# Nanobody design against an Oleiphilus DUF4402 domain-containing protein

Target, a DUF4402 domain-containing protein from unclassified Oleiphilus: MKNVFKKAAIATTLVSGLGAGMAHADTFQALLQIVEPLQLTENTQMNLGQIDPSADAVTCTLAAGGARSGTGCFDAATNGVEGVIDVAGTDGLTFDITLGQSSSNGMTFVPAMIDNGEAALSLTGVTLQAAHQLTLGGTLTVDNATTAAAAAATATSIDYDVSVVYN

Starting nanobody, numbered sequentially along the chain: QVQLQESGGGLVQPGGSLRLSCAASGTTRLIINMGWYRQAPGKERELVASIIYNGVTDYAESVEGRFTISRDNVKNTLYLQMNSLKPEDTAMYYCRDELLGSWGQGTQVTVSS

Every structure here is a model, and every verdict on binding is a prediction drawn from it rather than a measurement.

## CDR3 and CDR2 near target Thr61

Round 1 tried L99T in CDR3, which the calculation strongly disfavored. Binder Leu99 had packed against target Thr61, Ala112, Ile114, Ala119 and Gly138, with a backbone hydrogen bond to Ala64. The variant had no reliable docking position, perhaps because threonine is too short and polar for this largely nonpolar patch.

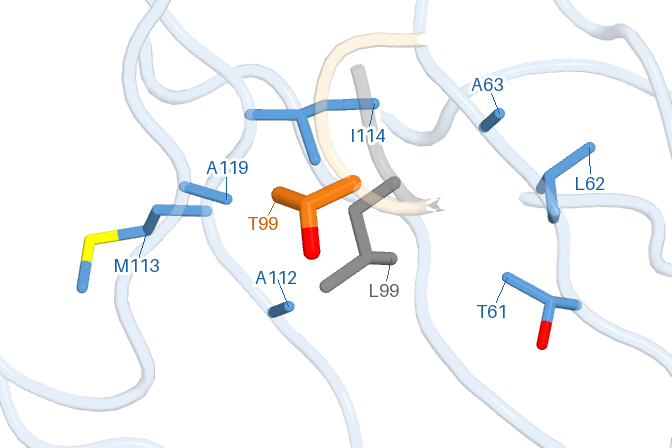
L99T overlaid on the earlier pose near target Thr61, Ala112, Ile114 and Ala119, with the old side chain gray, the new one orange and target residues blue. The close-ups each come from a single predicted structure, whose polar contacts are dashed; the description keeps to bonds found in a majority of the models.

S50H, in CDR2, was heavily disfavored in round 2. Binder Ser50 had only grazed target Thr59, and with histidine the complex could not be modelled with confidence. There may be little room for a ring here.

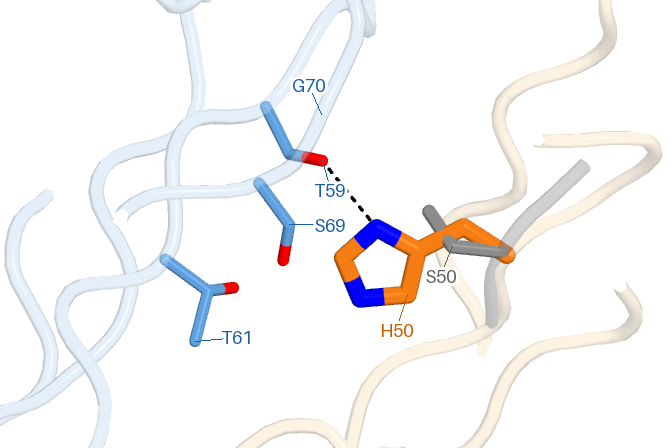
S50H beside target Thr59, Thr61, Ser69 and Gly70.

## CDR1 and CDR3 near target Glu118 and Ala119

Round 3 combined R29M in CDR1 with L99Y, and the calculation disfavored the pair. Methionine could not keep the salt bridge from binder Arg29 to target Glu118, while tyrosine put a larger, more polar group in place of Leu99. No dependable pose emerged, and either change could have been responsible.

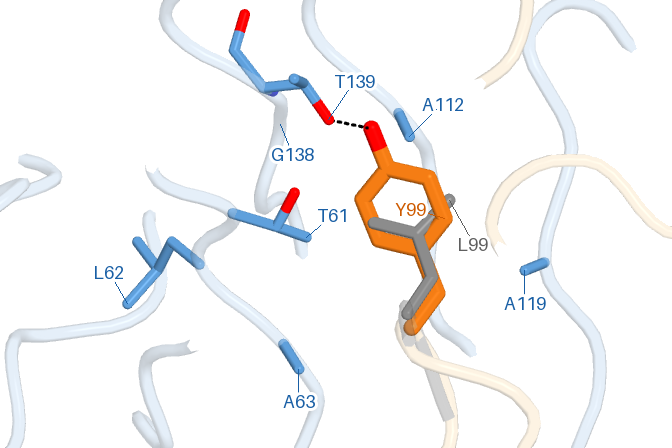
L99Y among target Thr61, Ala112, Ala119 and Gly138.

In round 4, R29E alone was strongly favored and became the running best. The salt bridge gave way to a glancing contact with target Glu118, and binder Tyr53 stopped packing on target Val110. These contacts do not explain the gain, but the salt bridge was evidently dispensable.

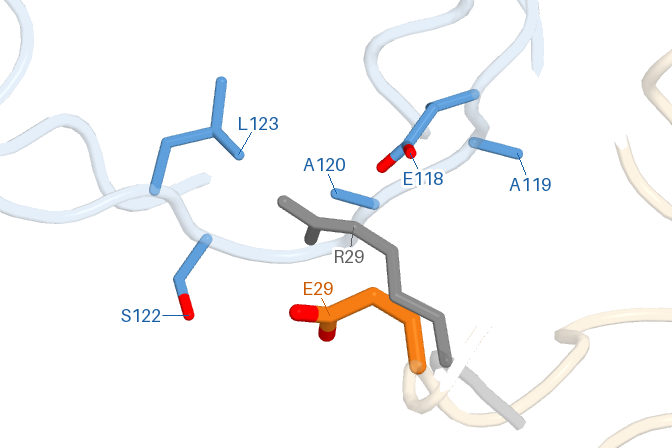
R29E near target Glu118, Ala119 and Ala120.

The calculation strongly disfavored I32T in round 5. Binder Ile32 in CDR1 had rested on target Ala119, Ala120 and Leu121, whereas threonine made no lasting contact. Binder Tyr53 regained target Val110, but binder Asn33 lost a hydrogen bond to target Thr61 and binder Asp58 lost its packing on target Thr59. This patch probably needs a hydrophobic partner.

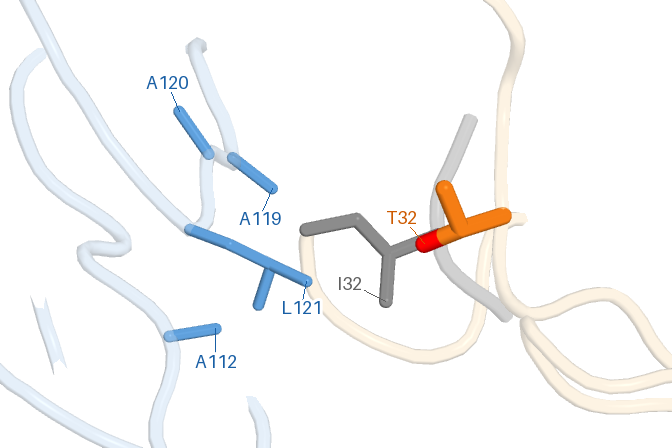
I32T facing target Ala119, Ala120 and Leu121.

## CDR2 and the neighboring loops

Round 6 paired I52V in CDR2 with E98L in CDR3 and was sharply disfavored. Binder Ile52 had packed on target Thr139, and binder Glu98 had hydrogen-bonded to target Ser69. Valine has less reach and leucine's side chain cannot make that bond, but the pose was too uncertain to show which mattered.

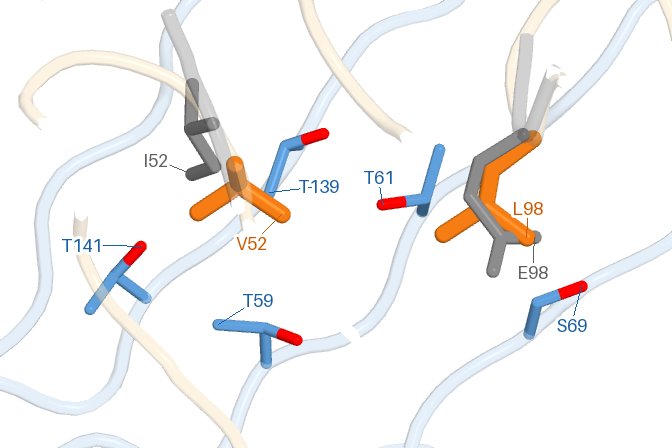
I52V and E98L with target Thr59, Thr61, Ser69 and Thr139.

Y53F was neither favored nor disfavored in round 7, so the running best kept Tyr53. Both rings packed on target Leu121, which suggests that the hydroxyl added little.

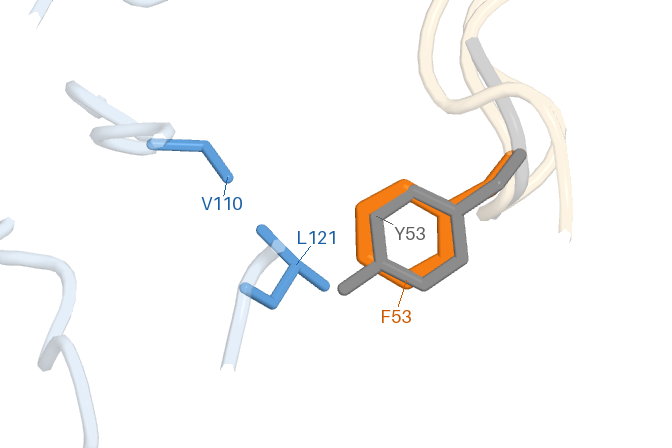
Y53F next to target Val110 and Leu121.

Round 8 brought D58Q, strongly disfavored by the calculation. Binder Asp58 had packed against target Val58, Thr59 and Thr71, hydrogen-bonding to the backbones and side chains of both threonines. Glutamine made only a hydrogen bond to the backbone of target Ala57. The short carboxylate likely fits this cluster in a way that a longer, neutral amide cannot.

Other contacts shifted too. Binder Leu47 left target Gly70, binder Tyr53 traded target Leu121 for Val110, and binder Glu29 packed on target Ala120 while nearing the like charge of Glu118.

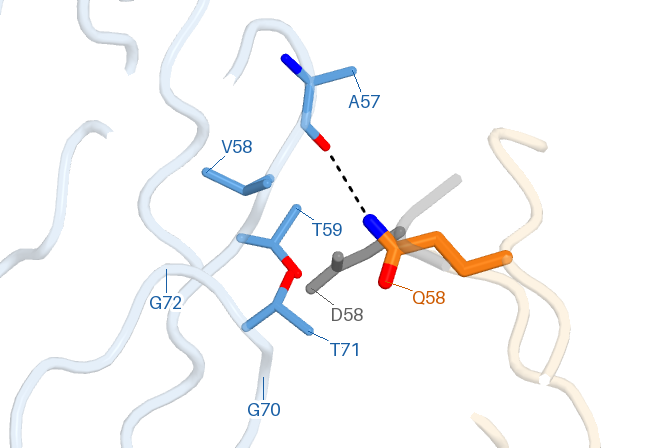
D58Q among target Ala57, Val58, Thr59 and Thr71.

M34W in CDR1 and T57A in CDR2 were favored together in round 9, and both entered the running best. Neither methionine nor tryptophan at binder position 34 touched the target consistently, and both residues at binder position 57 merely brushed the target's Ala57. The contacts offer no explanation, and neither substitution can be credited alone.

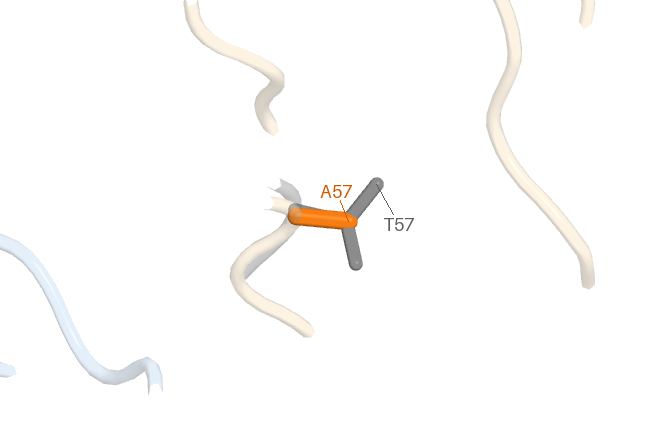
T57A, with no target residue near enough to be drawn.

## The edge around target Glu118

In round 10 the calculation disfavored E29L. Binder Glu29 had lightly touched target Glu118, Ala119 and Ala120, whereas leucine packed on Glu118. A polar side chain may suit this edge better, though polarity alone would not explain why glutamate had been preferred to arginine.

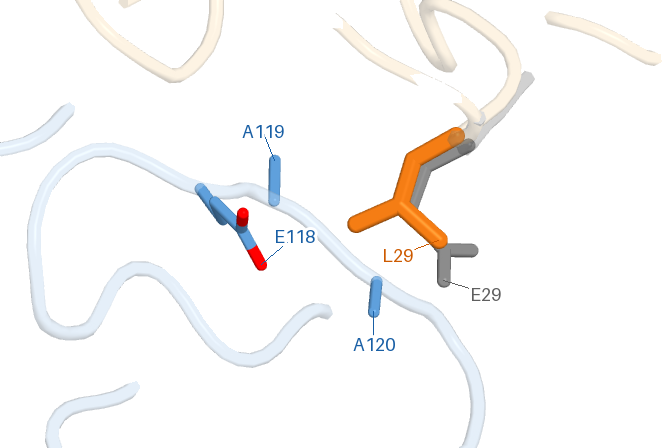
E29L beside target Glu118, Ala119 and Ala120.

Round 11 joined I52V to L100F in CDR3, a combination that was heavily disfavored. Binder Val52 only skimmed target Thr59 and Thr139, giving up isoleucine's packing on the latter. Binder Leu100 had lain against target Gly117, Glu118 and Ala119, but phenylalanine kept only Gly117 and added Ala64. Either loss of packing could have contributed.

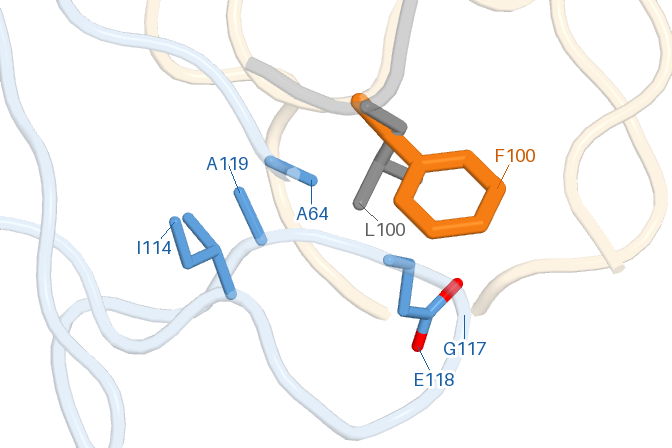
L100F near target Ala64, Gly117, Glu118 and Ala119.

## CDR2 along the target's strands

Y53W was disfavored in round 12. Binder Tyr53 packed on both target Val110 and Leu121 in the running best, and tryptophan did the same. The larger ring gained no new partner, and the contacts leave the penalty unexplained.

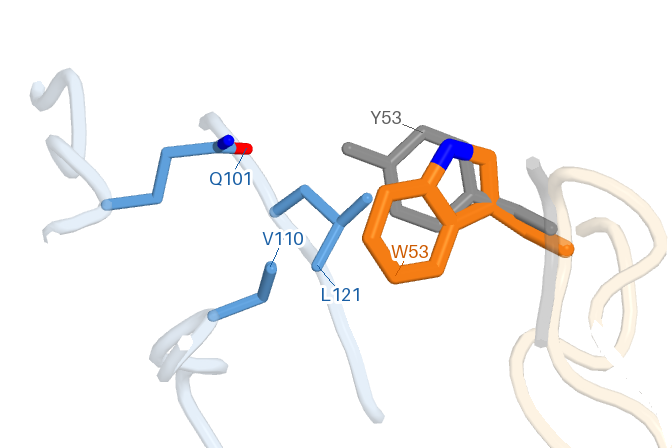
Y53W with target Gln101, Val110 and Leu121.

The calculation was indifferent to V56I in round 13. Binder Val56 had sat loosely by target Ala57, Thr59 and Thr141, and isoleucine packed on Ala57 and Thr141. The closer fit brought no predicted benefit, so valine stayed.

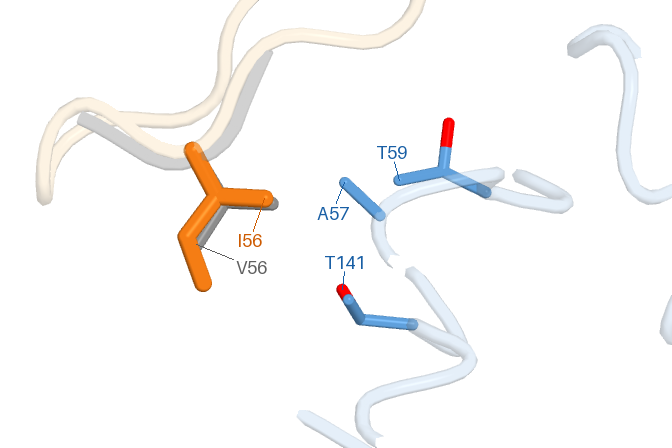
V56I beside target Ala57, Thr59 and Thr141.

Round 14 repeated Y53F on the updated running best, and it was neither favored nor disfavored. Phenylalanine preserved the packing on target Val110 and Leu121, again suggesting that the ring mattered more than the hydroxyl. Tyrosine was retained.

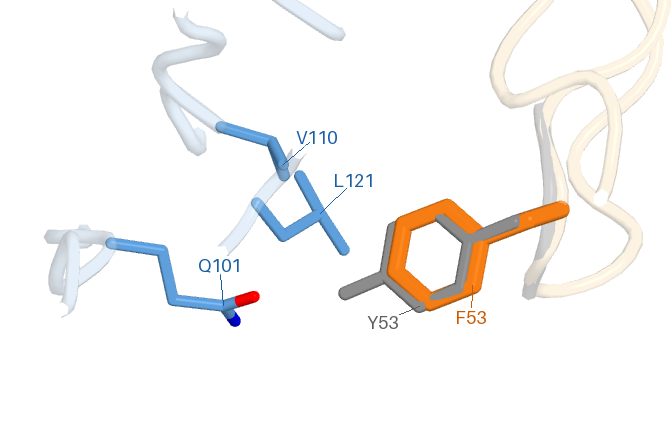
Y53F near target Gln101, Val110 and Leu121.

I52L, in round 15, was favored by the calculation and joined the running best. Leucine packed on target Thr139 just as isoleucine had. Since the partner was unchanged, the gain may reflect shape, with leucine's more distant branch fitting better against the threonine.

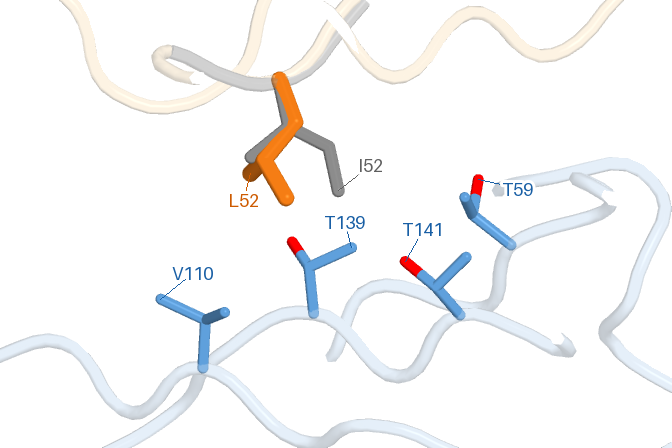
I52L facing target Thr59, Val110, Thr139 and Thr141.

Round 16 shortened that side chain with L52A, which was disfavored. Alanine lost the packing on target Thr139 and found no steady replacement. The position seems to need enough length to reach the strand, consistent with the poor results of both pairs containing valine here.

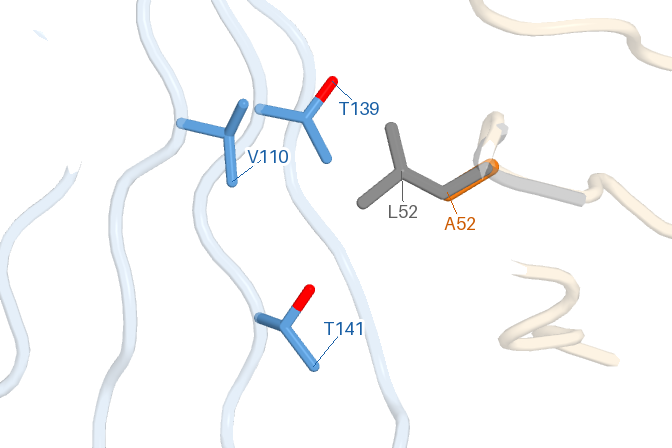
L52A opposite target Val110, Thr139 and Thr141.

## CDR3 between target Ser69 and Gly138

E98D and L99F together were strongly disfavored in round 17. Binder Glu98 had packed on target Thr61 and hydrogen-bonded to Ser69, but the shorter aspartate only grazed these and Ala63. Binder Phe99 kept all of leucine's contacts and added target Leu62, Ala63 and Gly137, while binder Glu29 packed on target Glu118. The lost hydrogen bond, crowding by the ring, or both may have outweighed the extra packing.

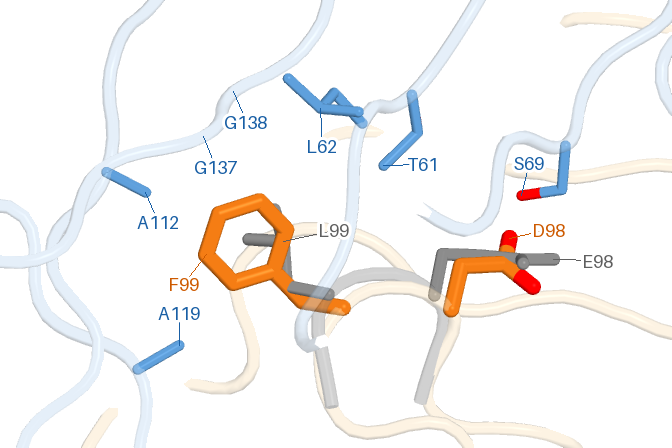
E98D and L99F among target Thr61, Leu62, Ser69, Ala112 and Gly138.

## The whole interface

The best design overall came from round 15 and carried R29E, M34W, I52L and T57A. The calculation strongly favored it over the starting nanobody and modelled its interface with confidence.

Its sequence: QVQLQESGGGLVQPGGSLRLSCAASGTTELIINWGWYRQAPGKERELVASILYNGVADYAESVEGRFTISRDNVKNTLYLQMNSLKPEDTAMYYCRDELLGSWGQGTQVTVSS

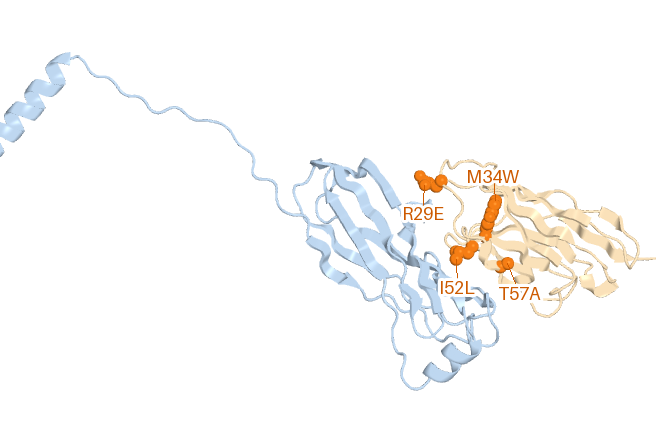
The final complex, with the target pale blue, the binder pale orange and the side chains that differ from the start as orange spheres.

The predictions favor a binder with medium-sized aliphatic side chains at the main packing sites: Leu99 against target Thr61, Ala112, Ile114, Ala119 and Gly138, Ile32 against target Ala119 to Leu121, and Leu52 against target Thr139. Binder Leu100 covers target Gly117 to Ala119, though it was never varied alone. At binder position 53, tyrosine and phenylalanine serve about equally well against target Leu121.

Among polar contacts, the clearest predicted preference is for binder Asp58, bonded to target Thr59 and Thr71. The best model also has hydrogen bonds from binder Glu98 to target Ser69, binder Asn33 to target Thr61 and Thr139, and binder Thr27 to target Glu118, none of them tested in isolation. Glutamate is favored over arginine or leucine at binder position 29 despite the acidic target residue nearby, and binder Trp34 and Ala57 are supported only as a pair.

In the binder, the predictions argue against threonine at 32 or 99, histidine at 50, alanine at 52, tryptophan at 53 and glutamine at 58. Every variant with an aromatic residue at 99 or 100 was also disfavored, although each carried a second substitution.